A minibinder against a bacterial VapC ribonuclease

The starting design is a 77-residue minibinder that lays its third helix across a largely helical surface of the target, a bacterial VapC toxin family PIN domain ribonuclease. Every structure and every shift in binding described here comes from computation, not experiment.

Target sequence: MKPSILDTDILSEFLRGNPKVIANVDEYLKEYGFISLSIITYYEILNGLLYKDARKQLTRFENFVELNKVITLTLPMAKTAALIQANLRKDGTEIGHTDTLIAGIAVTSKLQLVTNNTDHFKRIKGLEIANWTK

Starting design: MPSFSKEDLEEALELLEEGEEDEGERAIEILAENGLGSLAFAAAFQASDTDDDDEYRRAVYAAAVELVEEFLEEDDQ

Modelled complex:
């Protein structure tokens, strides 16, 4: 499997027990020993758990994060994300700012972005995409 | 490509349905041997909260049964 970073929707499907996502995650873990998520994805999942007051799920999620890798947003990644969004805006195909930041992290880190939301990311040059729900 | 044994997953289901700690631990091992080790984590994440350890453990196993059954249904299609 290619070295990869999981988008929020894929990690959410993993936490929900989607069988195809679980099988792909376990295959990836067999090769790499950990999964990677962005600090943006960490924020989005944490926000949802805090909103629901899902105290025990939050603890389980934090323990999961400790065993895996969170990729922070660095200055070069933000610069790459800004360039991506500027080009998309010039083309009239702007996407959400959090998606642009995730793409900037993936491109700068040379990681495949794993997402079910391929329409958002397909126009970004230099970004490899996979969908583990399929 | 699937690397699981249908017979092994059916054994894991029987062990999870018994609801005892030793059987549940063995079922989790069988799932890991069949490339589905993270299914136990997803089951634990989804299980109903409770302060009773035995009740929680059984809720985890019940969630795991549902996930394994869903996996076997998709593979049959």

On the binder's helix 3, Phe41 and Phe45 rest against hydrophobic target side chains, while Ser38 and Gln46 make hydrogen bonds. Helix 4 reaches the target's Gly17, Pro19 and Arg60. Each round alters the parent, the best design so far, and changes carry forward only when the variant becomes the new parent.

Round 1. Ser38His, Phe41Tyr and Ala47Gln change helix 3. Ser38 contacts target Phe14 and Asp26, Phe41 lies against target Phe14, Leu15 and Phe64, and Ala47 grazes target Arg60. The variant scores far below the parent. It cannot be placed reliably, so the cause remains open.

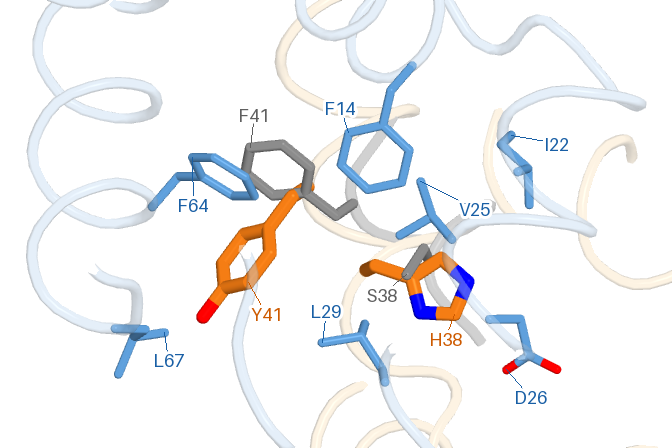
Ser38His and Phe41Tyr near target Phe14, Asp26 and Phe64, with old side chains gray, new ones orange and target residues blue. In every panel, a dashed line is a polar contact in that particular model; only those that persist from model to model count as bonds in the text.

Round 2. Phe45Leu replaces a ring lying against target Leu15, Leu49 and Gln57, and Glu74Asp shortens a side chain skimming target Pro19 and Lys20. The pair is predicted to bind far worse. No dependable pose emerges; losing the ring is the likelier cause, though it is not isolated.

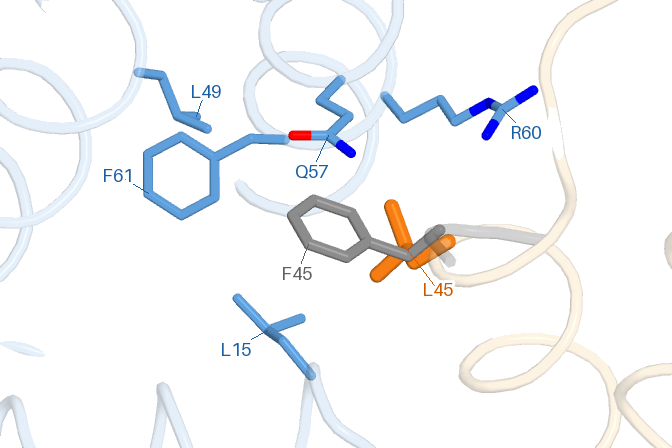
Phe45Leu among target Leu15, Leu49 and Gln57.

Round 3. Phe71Leu changes a helix 4 residue resting on target Pro19. It underperforms in silico. Leucine still meets Pro19, and binder Pro2 gains target Glu27, so the contacts do not explain the drop.

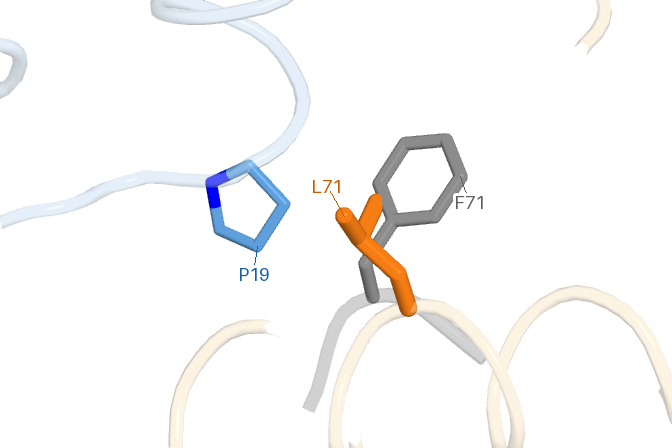
Phe71Leu beside target Pro19.

Round 4. Ala42Ile enlarges a helix 3 residue that only just reaches target Phe14, Leu15, Gly17 and Ile22. The change is computed to be favorable, and the variant becomes the parent. Isoleucine settles against Phe14 and Ile22, probably filling hydrophobic space that alanine leaves empty.

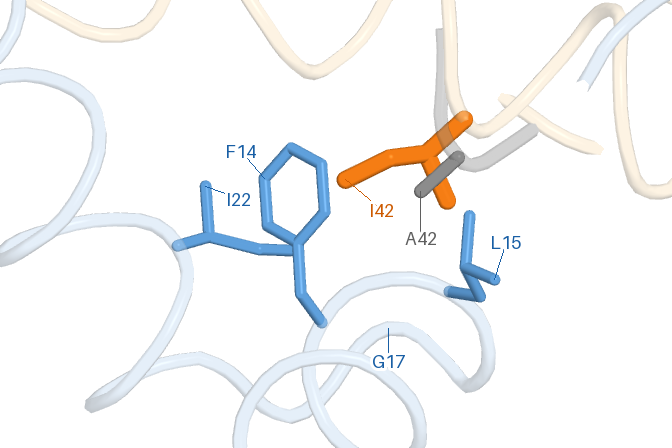
Ala42Ile with target Phe14, Leu15, Gly17 and Ile22.

Round 5. Gln46His comes with Phe71Met. Gln46 hydrogen-bonds to the backbone of target Leu15 and Arg16, and Phe71 now touches target Pro19 and Ile22. The variant scores below the parent. Histidine keeps only the Leu15 bond, methionine keeps only Pro19, and binder Leu39 loses Ile22. Either change could be responsible.

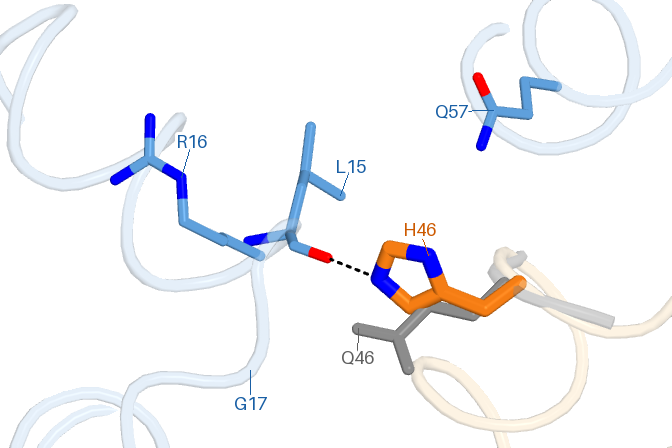
Gln46His near target Leu15, Arg16 and Gly17.

Round 6. Phe71Leu returns, this time replacing a ring that spans target Pro19 and Ile22. Predicted binding is worse. Leucine holds Pro19, but neither it nor binder Leu39 reaches Ile22, suggesting that the smaller side chain covers less of this patch in this parent.

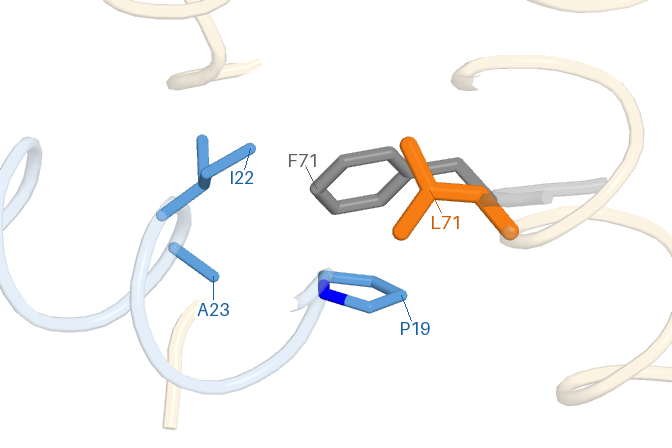
Phe71Leu with target Pro19, Ile22 and Ala23.

Round 7. Phe41Val replaces the helix 3 ring that contacts target Phe14, Leu15, Arg60 and Phe64. The change is computed to be strongly unfavorable. Valine retains only Phe64 and appears too short to span this largely hydrophobic surface.

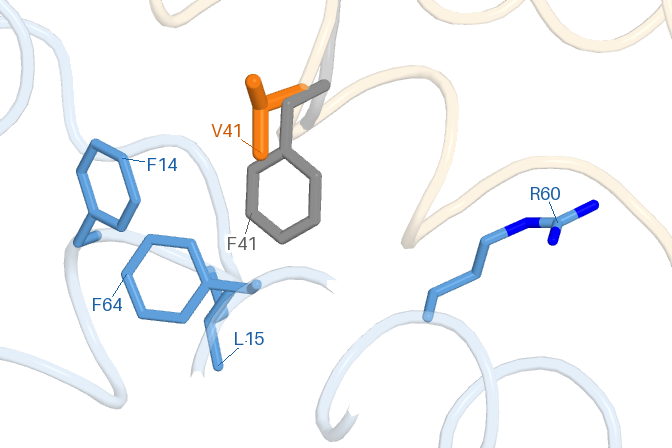
Phe41Val among target Phe14, Leu15, Arg60 and Phe64.

Round 8. Ile42Trp puts an indole where isoleucine meets target Phe14 and Ile22. The variant scores far below the parent. Its position on the target is uncertain, plausibly because tryptophan overfills the space and keeps helix 3 from seating.

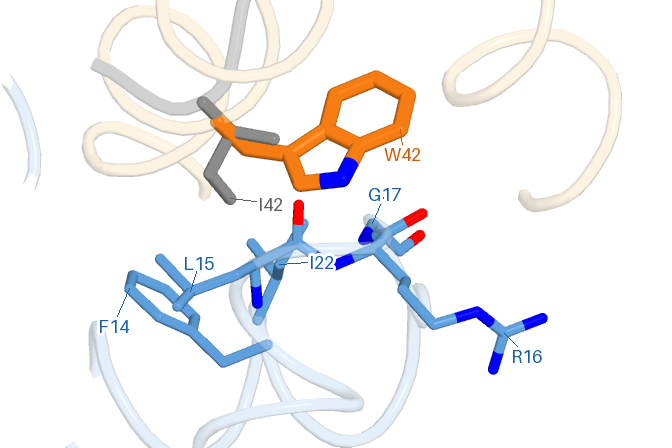
Ile42Trp near target Phe14, Leu15 and Ile22.

Round 9. Gly19Leu, Thr50Asn and Phe71Leu arrive together. In the binder's loops, Gly19 has no lasting target contact and Thr50 brushes target Lys56; Phe71 covers target Pro19 and Ile22. The combination outperforms the parent in silico and replaces it. Asn50 makes a backbone hydrogen bond to Lys56, Leu19 stays off the interface, and Leu71 keeps only Pro19. Binder Ser3 gains target Ala23, Asp26 and Glu27, while some other contacts lapse. Since Phe71Leu alone scores lower, the benefit probably involves one or both loop changes.

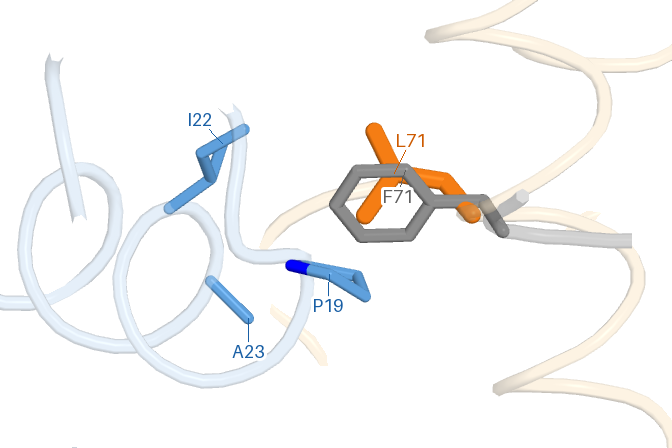
Phe71Leu beside target Pro19, Ile22 and Ala23.

Round 10. Asn50Asp adds a negative charge to the loop residue that makes a backbone hydrogen bond to target Lys56. The variant is predicted to bind worse. That bond survives, but binder Ser3 loses target Ala23 and binder Glu74 loses a salt bridge with target Lys20. Local contacts offer no explanation.

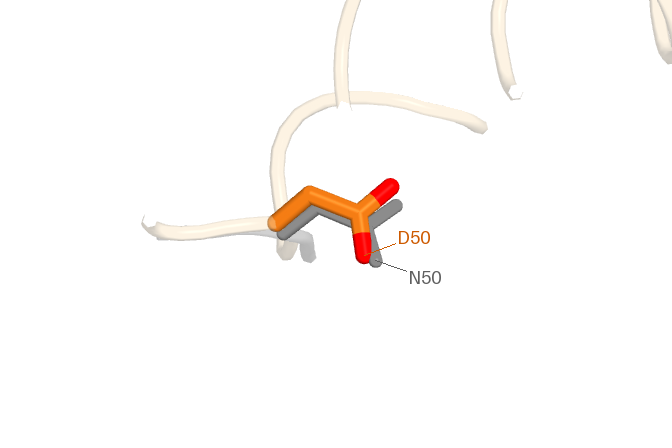
Asn50Asp, with no target residue close enough to draw.

Round 11. Glu70Ser and Asp75Leu remove two acids from helix 4. Glu70 lightly touches target Gly17 and Pro19, and Asp75 has no stable target contact. The variant scores above the parent, and both changes carry forward. Ser70 sits against Pro19 and binder Leu71 now reaches target Ile22, although binder Ser3 loses contacts and Leu75 makes none. The smaller serine may let the helix settle closer, but neither change is tested alone.

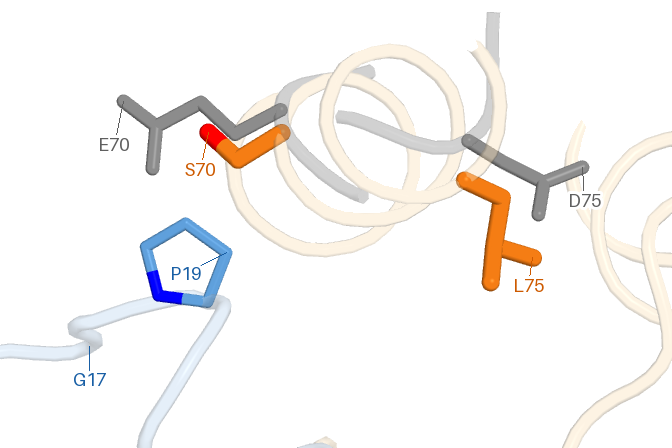
Glu70Ser and Asp75Leu with target Gly17 and Pro19.

Round 12. The changes are Phe45Gln, Asp49His and Leu71Tyr. Phe45 lies against target Leu15, Leu49 and Gln57, Asp49 grazes target Gln57, and Leu71 meets target Pro19 and Ile22. Together they are computed to be highly unfavorable. No reliable complex results. A polar glutamine would plausibly suit the target's leucines poorly, though the other changes may contribute.

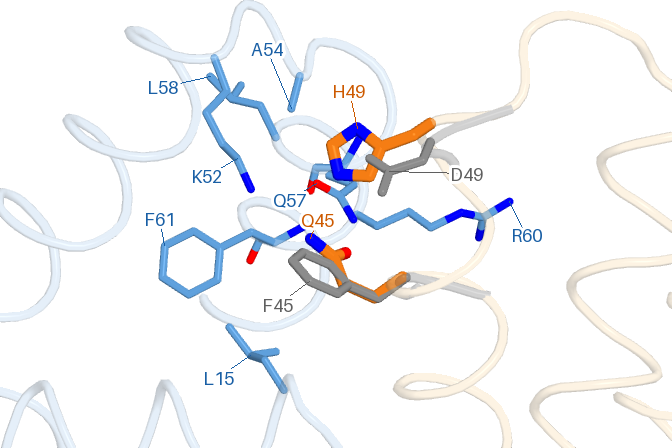
Phe45Gln and Asp49His, laid onto the parent's pose, near target Leu15, Gln57 and Arg60.

Round 13. Phe4Ser removes a ring near the binder's N-terminus that leans on target Asp26. The variant scores about level with the parent, which stays. Serine makes no persistent contact, so the ring's contact seems to matter little.

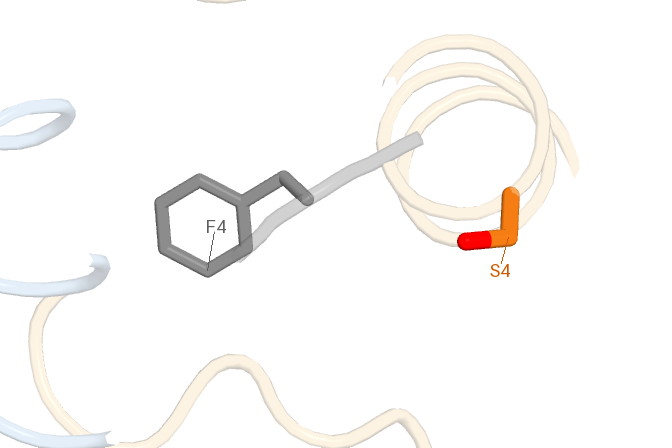
Phe4Ser, with the old binder laid onto the new pose and no target residue near enough to draw.

Round 14. Ile42Gly, Phe45Asn and Tyr56Glu are combined. Ile42 meets target Phe14 and Ile22, Phe45 meets target Leu15, Leu49 and Gln57, and Tyr56 hydrogen-bonds to target Arg60. The variant underperforms by a wide margin in silico. It has no trustworthy pose. Lost hydrophobic surface and a helix-weakening glycine are possible causes that cannot be separated here.

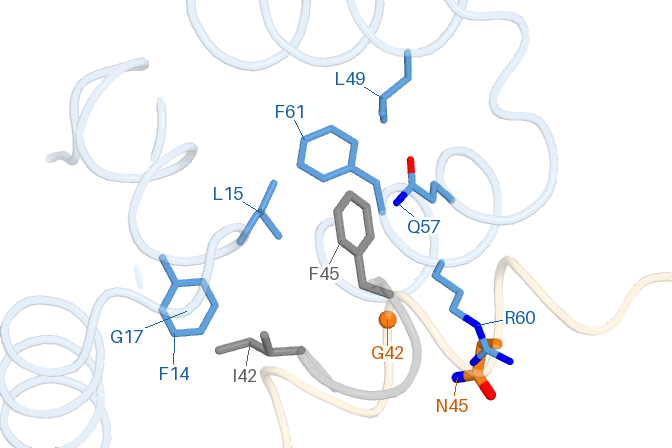
Phe45Asn and Ile42Gly, laid onto the parent's pose, near target Phe14, Leu15 and Leu49.

Round 15. Phe41Leu is paired with Asp51Leu. Phe41 spans target Phe14, Leu15, Arg60 and Phe64, and loop residue Asp51 makes a backbone hydrogen bond to target Lys56. Binding is predicted to be much worse. Leu41 reaches only Phe64, and Leu51 loses its hold on the target. The resemblance to round 7 suggests that leucine cannot replace the ring either, though the lost bond may also count.

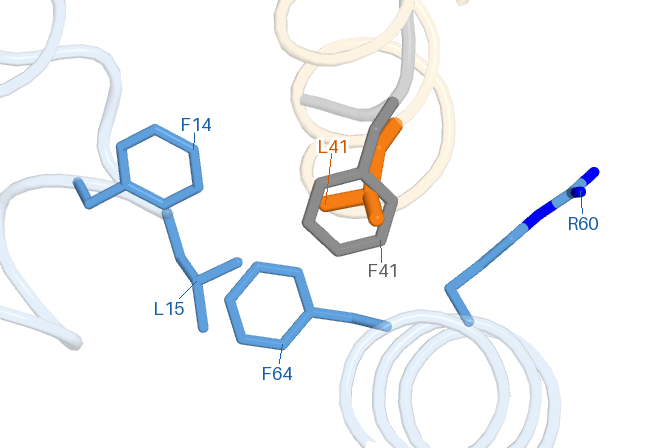
Phe41Leu with target Phe14, Leu15, Arg60 and Phe64.

Round 16. Met1Lys and Phe4Val alter the binder's N-terminus, where Met1 skims target Glu27 and Phe4 touches target Asp26. The pair is computed to be roughly neutral and is not kept. Val4 preserves the Asp26 contact, Lys1 has no settled partner, and binder Leu71 gains target Ala23. These terminal positions appear tolerant.

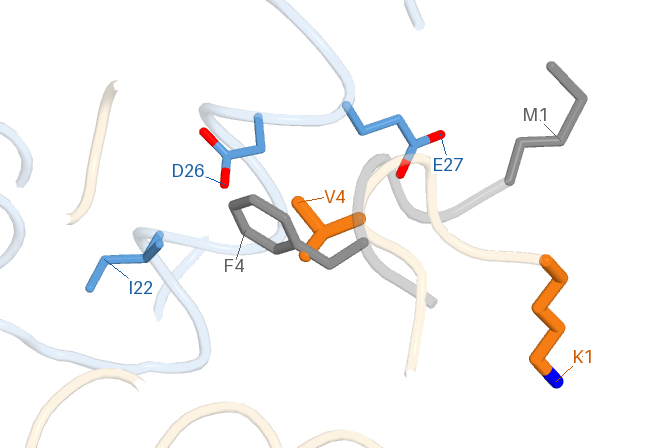
Phe4Val and Met1Lys with target Ile22, Asp26 and Glu27.

Round 17. Met1Pro, Phe41Ala and Ile42Leu come together. Met1 grazes target Glu27, Phe41 covers target Phe14, Leu15, Arg60 and Phe64, and Ile42 meets target Phe14 and Ile22. The result scores far below the parent. Pro1 still grazes Glu27 and Leu42 adds Leu15, but Ala41 makes no lasting contact. Binder Ser38 and Phe45 also lose target Phe14 and Leu49, respectively. The missing ring is the likeliest cause.

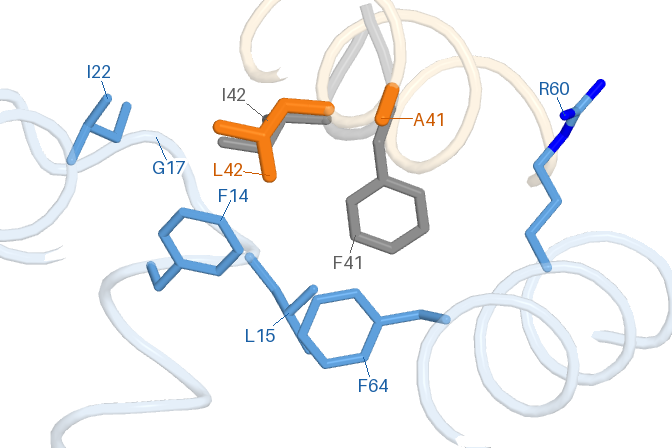
Ile42Leu and Phe41Ala near target Phe14, Leu15, Ile22 and Phe64.

Round 18. Phe41Tyr and Ile42Val change the same neighbors over target Phe14, while Leu67Phe changes a helix 4 residue resting on target Gly17. The variant is predicted to bind far worse. All three keep their partners, and Tyr41 adds a hydrogen bond to the backbone of target Arg60. The binder's N-terminus gains contacts, but its Phe45 loses target Leu49 and its Leu71 loses target Ile22. Accommodating the hydroxyl may shift the binder, although no change is isolated here.

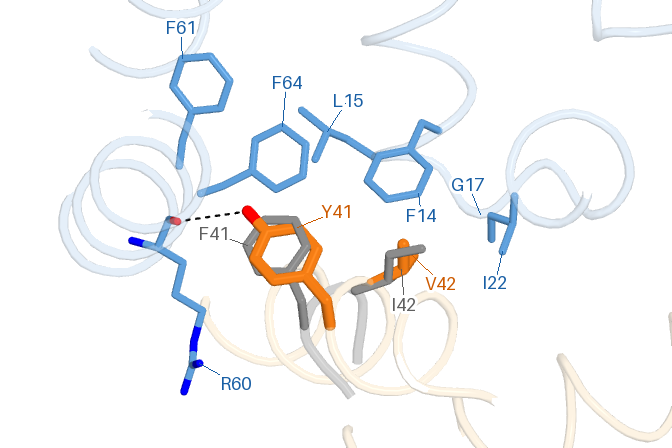
Phe41Tyr and Ile42Val among target Phe14, Ile22, Arg60 and Phe64.

Round 19. Ile42Val alone trims the side chain touching target Phe14 and Ile22. It underperforms in silico. Valine keeps both partners and binder Glu74 gains a salt bridge with target Lys20, but binder Leu71 loses Ile22. Valine probably fills the space less snugly. The drop is smaller than in round 18, implying that the other changes there add to the cost.

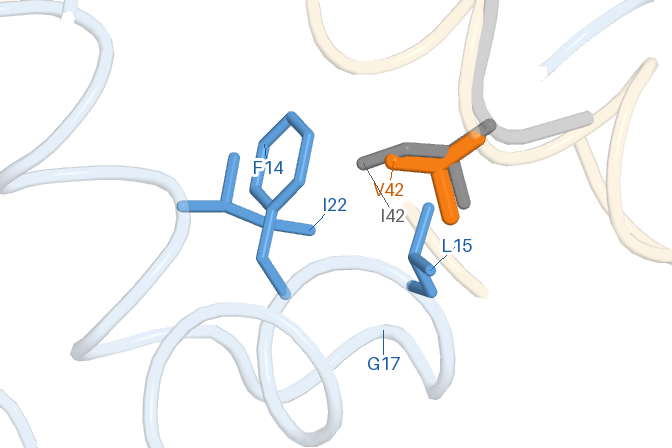
Ile42Val with target Phe14, Leu15, Gly17 and Ile22.

The best design is the parent from round 11. It carries Gly19Leu, Ala42Ile, Thr50Asn, Glu70Ser, Phe71Leu and Asp75Leu, scores far above the start, and has a confidently predicted interface.

Final design: MPSFSKEDLEEALELLEELEEDEGERAIEILAENGLGSLAFIAAFQASDNDDDDEYRRAVYAAAVELVESLLEELDQ

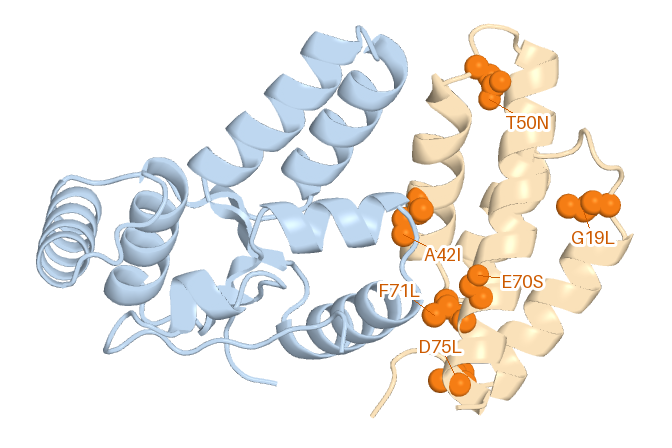
The final complex, with the target pale blue, the binder pale orange and side chains that differ from the start as orange spheres.

The predictions favor a hydrophobic face on helix 3, centered on binder positions 41, 42 and 45. Phenylalanine at 41 spans target Phe14, Leu15, Arg60 and Phe64. Isoleucine at 42 fits against target Phe14 and Ile22, and is the only improvement shown by a single change. Phenylalanine at 45 covers target Leu15 and Leu49, though its replacements all come with other changes. Around this core, the best design keeps hydrogen bonds from Ser38 to target Asp26, from Gln46 to the target backbone, and from Ser48 and Tyr56 to target Arg60.

At the edges, the predictions prefer asparagine to aspartate at binder position 50. Serine at 70 and leucine at 71 sit over target Pro19, but both enter in combinations, and phenylalanine outscores leucine at 71 when compared directly. Positions 1 and 4 seem permissive. The changes to avoid, by these predictions, are shrinking Phe41, putting alanine, valine or tryptophan at 42 and, less certainly, introducing tyrosine at 41 or removing the ring at 45.